# Fitting a helical minibinder to a tRNA methyltransferase

The starting design is a 66-residue minibinder with five helices, lying across two neighbouring regions of a tRNA (adenine22-N1)-methyltransferase from Bacillales.

Target sequence: MNLSARLQLIADWLPAGCRFADIGSDHALLPVAAVRSGQAVFAVAGEVNDGPLEAARRQVAEAGETARISVRKGDGLAVITPGEVDVITIAGMGGALISSILDAGQAKLAGVKRLVLQPNVGGEFVRRWLLEHDWYLAEEAILEEDGKIYEVLMAEATADAEARNAELYRERQLAGGRVSLTRELLLMMGPRLTAAPNEVFFKKWKSELRKLEGIRRSVASSTLEASRQKEAELTRLSEQLKEVLACLPKDKQ

Starting binder: MTDEEIAGMSDPAFEAVIDIIDAEGPEDIEEIAEGYKELSEEEREFLIELFDDEELFEMVEKELNK

Computed backbone of the complex, before any changes:
């Protein structure tokens, strides 16, 4: 069984010997791969719908791993009990949904030491949730596979998460102080991704700038007083993003 | 986005766009859903295409059906 590049990266960030829960497990692909490789000793594959649930059960049975992989029906973190796992993975979902799952299931996070999260969009929702709940953002990656761009975030529960995140999200000055990479921009773009941007990062943010211009035009069509203020905000954001992208270090290749 | 799409945006559609732009976390989904239910099917399709965030609108639809 070969994992996609996205799922392989998630697997690579599982600690050796971990117990993990994969929420919305995509036919238990990650649980099966991680258990068969010996990287995980136990996995929960969580599914909310009967179709995906049945597919995950077939996958686990065909792999001969029913003793080490528990396939469970449930919404989000309802599939686990506190202290049962060391790691939670949530992938292939929008950032708003990932944040909602974590928020609703906070009681289930007891004993969890690591979150490996792959938002399809809206990574800012996830970064903000992690920051607000004192999860240290230890790693970020961005990659392209089959024409889609993915961000993967790894967060750790540590006693000094607040202090480490404060340093990580500290406003940065670029171009000799002419351009500020603010806390809000770091939440949006990724504090580690902006520190070491690759070609995929720039491709994403060029695309996001085009989307932002469309949103700005939509806002500008309204005669409401709030429209003028919001349009000005979107214009400033667009200008900030362009300036940041122009100043960030670029890959020589 | 065409001139026709822009010229026809209602005040409720504008407010829904702003709610989505301003969203910071899961607590904002309920407010987005309240504005979204006031929109026509055409206005909903416009927002979906504008933001290109399938999972966000899936959450909004789930909230509407609670």
């Amino acid at each position: 069984m070969n994992l996609s590049a996205r799922l392989q990266l998630i697997a690579d960030w599982l600690p050796a010997g971990c117990r993990f829960a994969d929420i919305g497990s995509d036919h238990a692909l990650l649980p099966v791969a991680a258990v068969r490789s010996g990287q995980a000793v136990f996995a929960v594959a969580g599914e909310v719908n009967d179709g995906p649930l049945e597919a995950a059960r077939r996958q686990v049975a065909e792999a001969g791993e029913t003793a080490r992989i528990s396939v469970r029906k449930g919404d989000g973190l309802a599939v686990i009990t506190p202290g049962e796992v060391d790691v939670i993975t949530i992938a292939g979902m929008g950032g708003a949904l990932i944040s909602s799952i974590l928020d609703a299931g906070q009681a289930k996070l007891a004993g969890v030491k690591r979150l490996v999260l792959q938002p399809n969009v809206g990574g800012e929702f996830v970064r903000r949730w992690l920051l607000e709940h004192d999860w240290y953002l230890a790693e970020e990656a961005i990659l392209e596979e089959d024409g889609k761009i993915y961000e993967v975030l790894m967060a750790e529960a540590t006693a000094d998460a607040e202090a480490r995140n404060a340093e990580l999200y500290r406003e940065r000055q670029l171009a000799g102080g002419r351009v500020s990479l603010t806390r809000e921009l770091l939440l949006m773009m990724g504090p580690r991704l902006t520190a070491a941007p690759n070609e995929v990062f720039f491709k994403k943010w060029k695309s996001e700038l085009r989307k932002l211009e469309g949103i700005r035009r939509s806002v500008a069509s309204s005669t409401l007083e709030a429209s003028r203020q919001k349009e000005a905000e979107l214009t400033r954001l667009s200008e900030q993003l362009k300036e940041v992208l122009a100043c960030l270090p670029k890959d020589k290749q | 986005m065409t001139d026709e799409e822009i010229a026809g945006m209602s005040d409720p559609a504008f407010e829904a766009v702003i709610d989505i732009i301003d969203a910071e976390g899961p607590e904002d989904i309920e407010e987005i859903a309240e504005g979204y239910k006031e929109l026509s099917e055409e206005e909903r399709e416009f927002l979906i295409e504008l933001f290109d965030d399938e999972e966000l609108f899936e959450m909004v639809e789930k909230e509407l059906n609670k």

On one side, binder helices 2 and 4 meet the target's helices and loop between G214 and L234, where binder D22 forms a salt bridge with target K230. On the other, binder helices 3 and 5 reach the target stretch from M93 to D103. The binder's loops also touch target V121, F125 and R128.

All structures and binding outcomes here are computational estimates, and none has been measured. Each step makes one or more swaps in the template, meaning the best binder so far.

## The binder's loops and helix ends

What happens with A23G, in the loop after binder helix 2? Predicted affinity falls. The alanine rests against target F125, while the glycine variant cannot be placed with confidence. Glycine removes a methyl group and frees the backbone, so lost contact and a looser loop are both plausible causes. The starting design remains the template.

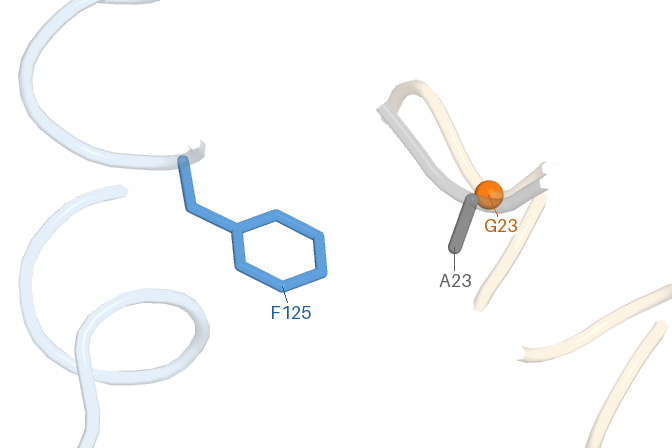
A23G near target F125, overlaid on the earlier pose, with the old side chain in gray, the new residue in orange and target residues in blue. Here and below, any dashes link polar atoms that lie close in one sampled model; the text follows the consensus of the predictions, so the two can differ.

How does L56I fare in binder helix 5? The modelled interface improves. Leucine only grazes target A96, whereas isoleucine settles against it. The two side chains are the same size, but isoleucine branches closer to the backbone, which probably puts its bulk where the small alanine can meet it. L56I joins the template.

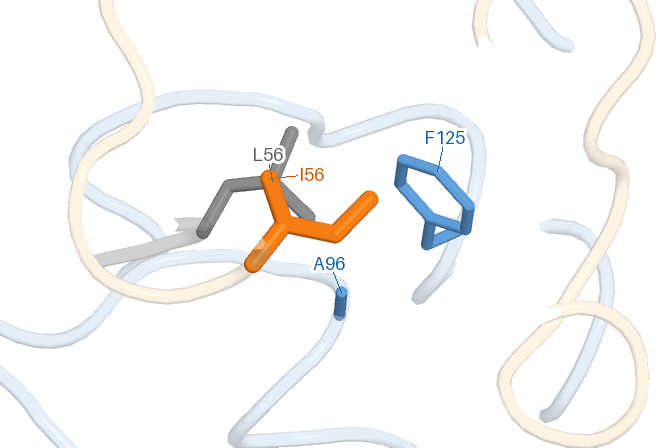
L56I beside target A96 and F125.

What about E15I together with P26T? The pair is predicted to weaken binding greatly, and both swaps are dropped. In the template, binder E15 brushes target L224, and binder P26 sits against target S99 and S100. The variant has no reliable pose. Losing proline's rigid ring at the start of helix 3 could matter, but this step cannot separate the two effects.

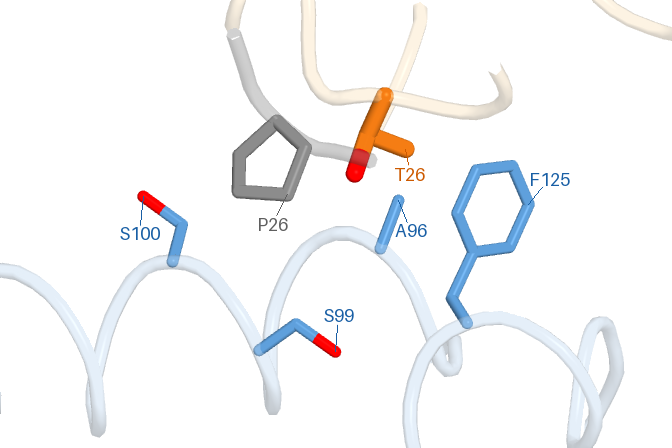
P26T overlaid on the earlier pose, with target A96, S99, S100 and F125.

## Along the target's helices

Does I6F, in binder helix 1, change the fit? Predicted affinity falls, so isoleucine stays. Both side chains lie against target S218, and the aromatic ring finds no new partner for its extra bulk. The contacts alone do not explain the decline.

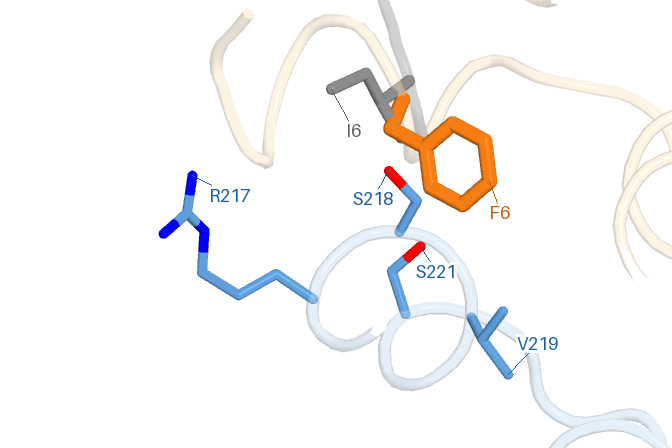
I6F near target R217, S218, V219 and S221.

What does I21V do in binder helix 2? The modelled interface deteriorates. Isoleucine nestles among target I215, K230 and L234, a patch of hydrocarbon to which lysine's long stem can contribute. Valine is one carbon smaller and may fill this space less well, although its placement is uncertain. The template keeps I21.

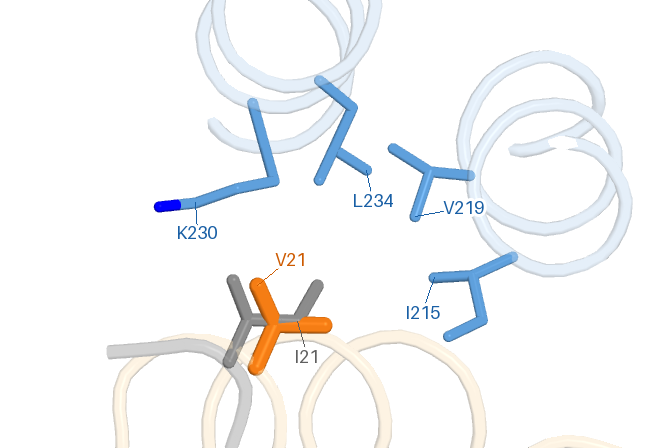
I21V among target I215, V219, K230 and L234.

How do D22Y and M59D work as a pair? Predicted affinity falls steeply, and neither is kept. Tyrosine cannot reproduce the salt bridge from binder D22 to target K230. Aspartate, meanwhile, puts a charge where binder M59 meets the nonpolar target residues A96 and L97. Either could be costly, and the variant yields no dependable pose to inspect.

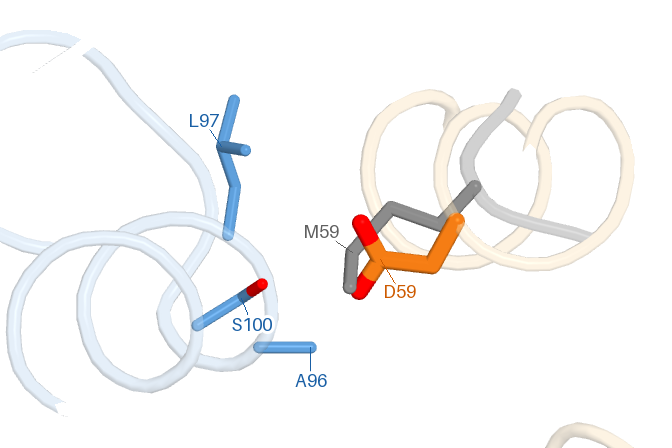
M59D overlaid on the earlier pose, beside target A96, L97 and S100.

And D22W on its own? This swap is predicted to weaken binding sharply, so D22 stays. The aspartate pairs with target K230 while sitting near the like-charged E233. Tryptophan removes both the attraction and the possible repulsion, and leaves the pose uncertain. The salt bridge may outweigh the awkward neighbour, or a large ring may simply not fit. Both readings agree with the earlier tyrosine variant.

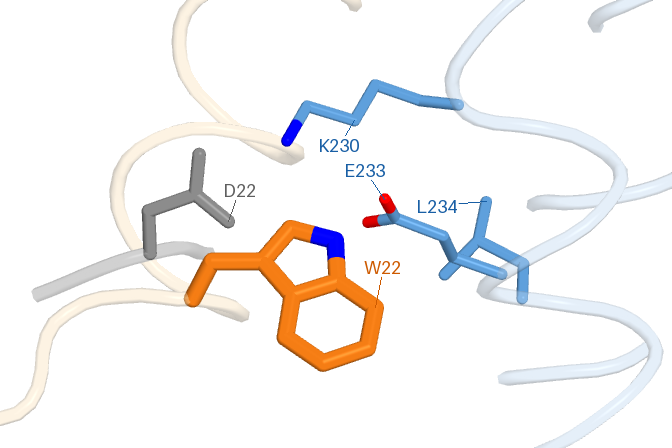
D22W with target K230, E233 and L234.

What follows from combining A7Q with F51H? The modelled interface deteriorates badly, and the template is unchanged. Binder A7 hardly reaches target S221, while binder F51 leans on target I215. Histidine is more polar than phenylalanine and may suit that hydrophobic partner poorly. With no trustworthy pose and no separate test, however, glutamine could share the blame.

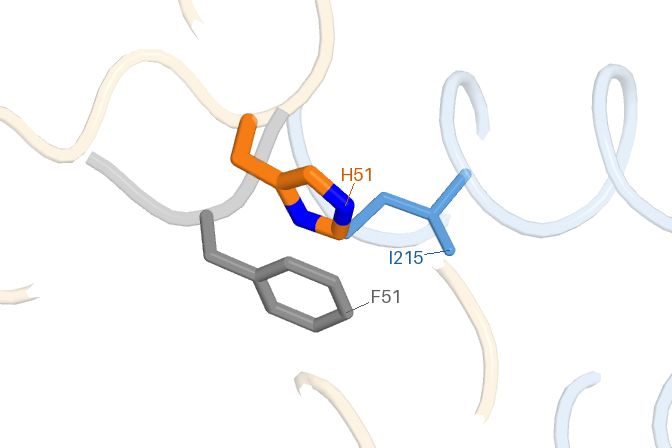
F51H next to target I215.

What is the effect of L50F in binder helix 4? Predicted affinity falls a long way. Leucine fits against target I215 and S218, but the phenylalanine variant cannot be positioned reliably. Both residues are hydrophobic, so the likelier difficulty is the size and flat shape of the ring. L50 is retained.

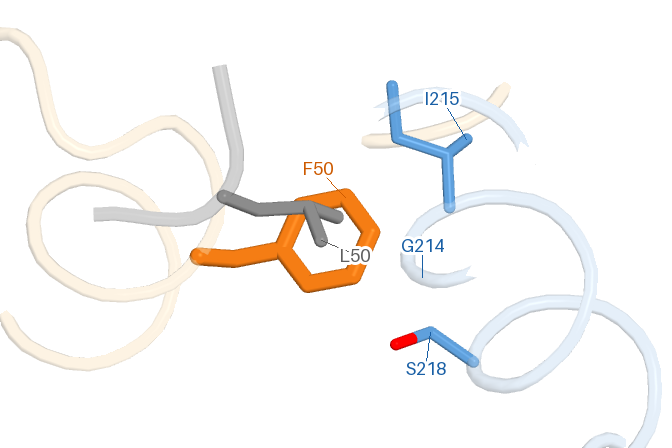
L50F overlaid on the earlier pose, near target G214, I215 and S218.

Back in helix 2, how does I21M do? It is predicted to weaken binding severely and is set aside. Isoleucine touches target I215, K230 and L234, and where methionine would sit is unclear. Taken with the valine result, this suggests that the site prefers isoleucine's particular size and branching over other nonpolar shapes.

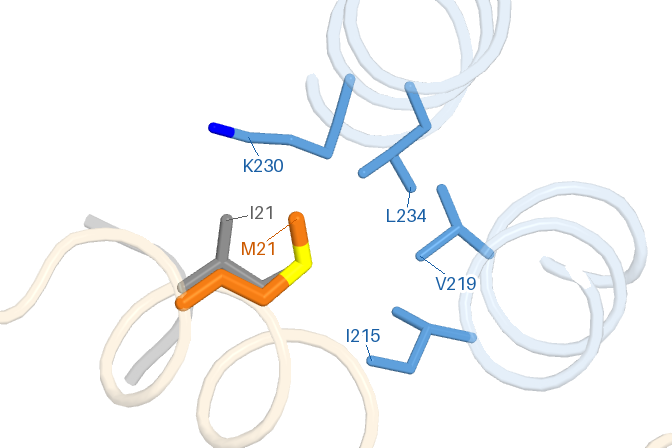
I21M among target I215, V219, K230 and L234.

## The target's loops and their neighbours

What does E15L bring to binder helix 2? Predicted affinity rises. Glutamate makes only glancing contact with L224 in a target loop, whereas leucine rests against it. A hydrophobic side chain is probably a better partner for that leucine than a carboxylate is. The earlier isoleucine at this position came with P26T, so it was never judged alone. E15L is carried forward.

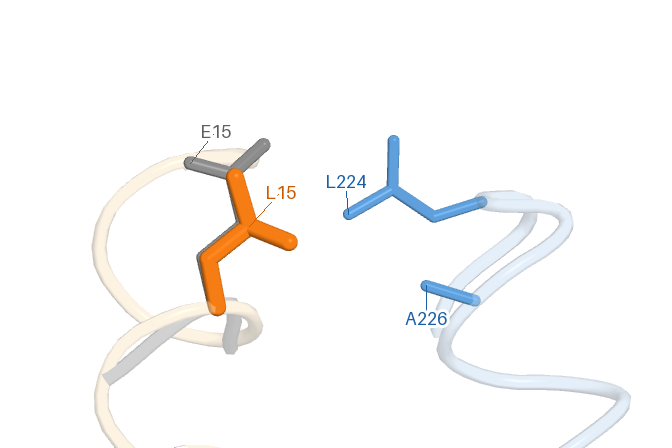
E15L beside target L224 and A226.

What happens when E24K and E55D arrive together? The modelled interface improves greatly, and both enter the template. Binder E24 lies against target R128 but also near the negative E184. Lysine keeps the R128 contact and removes the like-charge pairing with E184, although it brings its own positive charge close to the arginine.

At binder position 55, both acids hydrogen-bond to the backbone of target G94. The shorter aspartate trades contact with target M93 for packing against G94 and L97. Better charge balance, a closer fit or both could explain the gain, since neither swap is tested alone.

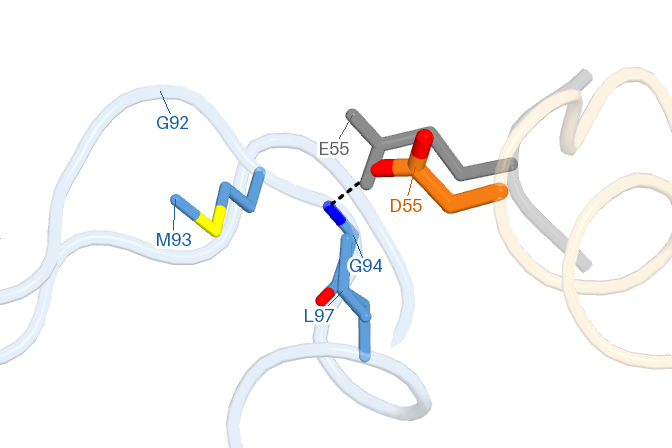
E55D with target G92, M93, G94 and L97.

Does the hydroxyl added by F14Y make a difference? Predicted affinity falls. Phenylalanine touches target S222, and tyrosine extends this to S218 and S221. Elsewhere, binder I18 gains contact with target S227, while binder I56 loses contact with target F125. That distant loss hints at a shift in how the binder sits, which may cancel any local benefit. The template keeps F14.

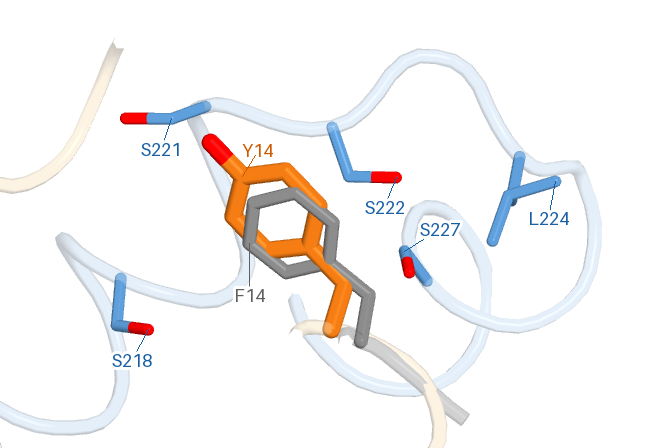
F14Y near target S218, S221, S222, L224 and S227.

## The binder's first helices and connecting loop

What comes of I6A in binder helix 1? The swap is predicted to weaken binding and is not kept. Isoleucine reaches target S218, whereas alanine makes no consistent contact with the target. As phenylalanine also fares worse here, a medium-sized hydrophobic side chain seems to suit the position.

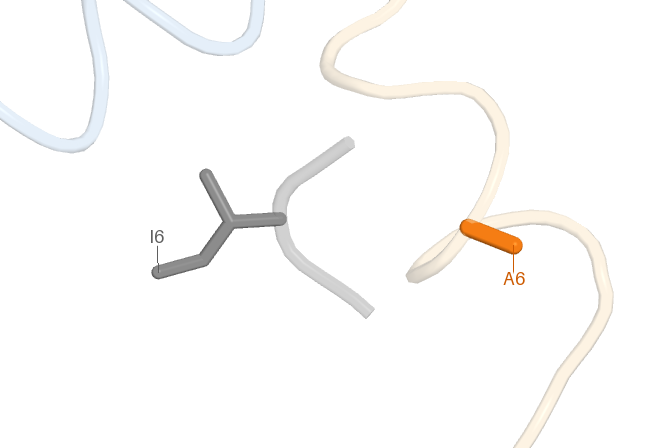
I6A, with the old binder overlaid on the new pose and no target residue close enough to draw.

How about A7T with K24L? Predicted affinity falls sharply, leaving the template as it is. Binder A7 only skims target S221, and binder K24 lies along target R128. The variant's pose is too uncertain to read. Leucine may be a poor match for the charged surroundings of position 24, but threonine is also less comfortable in a helix than alanine, so the cause stays open.

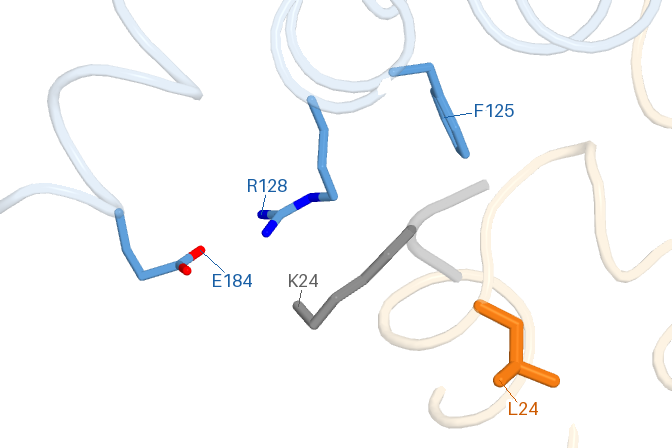
K24L overlaid on the earlier pose, with target F125, R128 and E184.

What do F14M and E31K do together? They are predicted to strengthen binding, and both are kept. Methionine preserves the contact with target S222 and adds V219, perhaps because it can bend where a ring cannot. Binder position 31 has no lasting target contact before or after.

Other contacts shift too. Binder I6 moves from target S218 to K211, G214 and I215, while binder I18 and I21 lose contact with target A226 and K230, respectively. F14M is the more visible change, but E31K could act through overall charge or the binder's own fold, so the credit belongs to the pair.

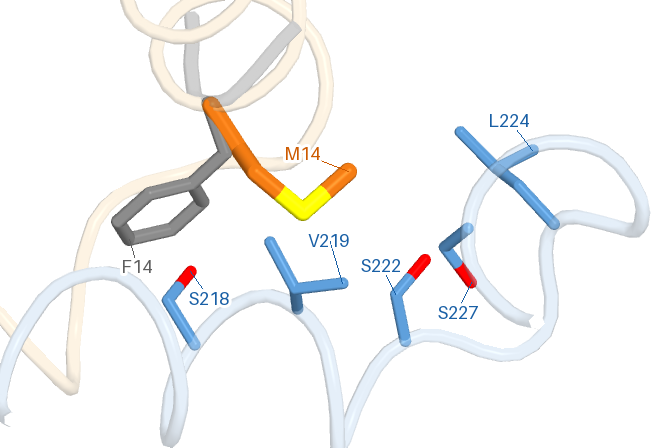
F14M, with the old binder overlaid on the new pose, near target S218, V219, S222, L224 and S227.

## The whole interface

The best design overall carries F14M, E15L, E24K, E31K, E55D and L56I. Its predicted affinity is far above that of the starting design, and its interface is modelled with confidence.

Final binder: MTDEEIAGMSDPAMLAVIDIIDAKGPEDIEKIAEGYKELSEEEREFLIELFDDEDIFEMVEKELNK

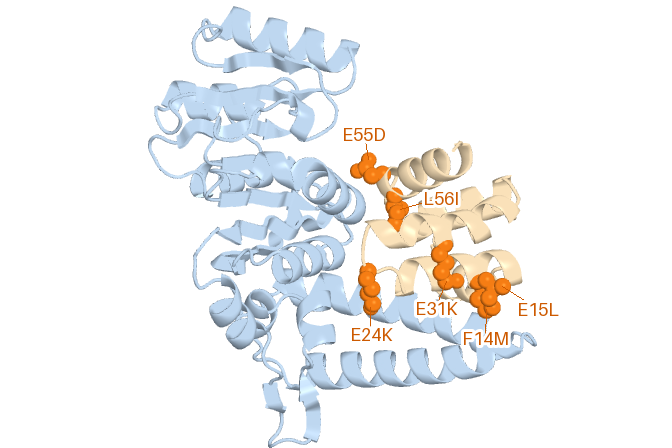
The final complex, with the target in pale blue, the binder in pale orange and side chains that differ from the start as orange spheres.

The predictions favor hydrophobic side chains of well-matched shape along the target's helices and adjoining loop. Binder I6, M9, V17 and I21 gather around target I215, binder M14 and I18 meet target V219, and binder L15 covers target L224. Across the interface, binder I56 and M59 cover the patch formed by target A96 and L97, with binder A23 against target F125 and binder P26 against target S100.

Around that packing, the favored design places polar groups beside specific partners. Binder D22 pairs with target K230, and binder D55 hydrogen-bonds to the backbone of target G94. In the final model, binder K24 forms salt bridges with target E124 and E184 despite the nearby R128, while binder D3 pairs with target R210.

On the binder, the predictions argue against aromatic rings at positions 6, 22 and 50, tyrosine at 14, alanine at 6, glycine at 23, and valine or methionine at 21. Keeping P26, F51 and M59 also looks prudent, though they are only changed in paired swaps. Broadly, this target is predicted to prefer close-fitting aliphatic side chains on its hydrophobic patches, with complementary charges around them.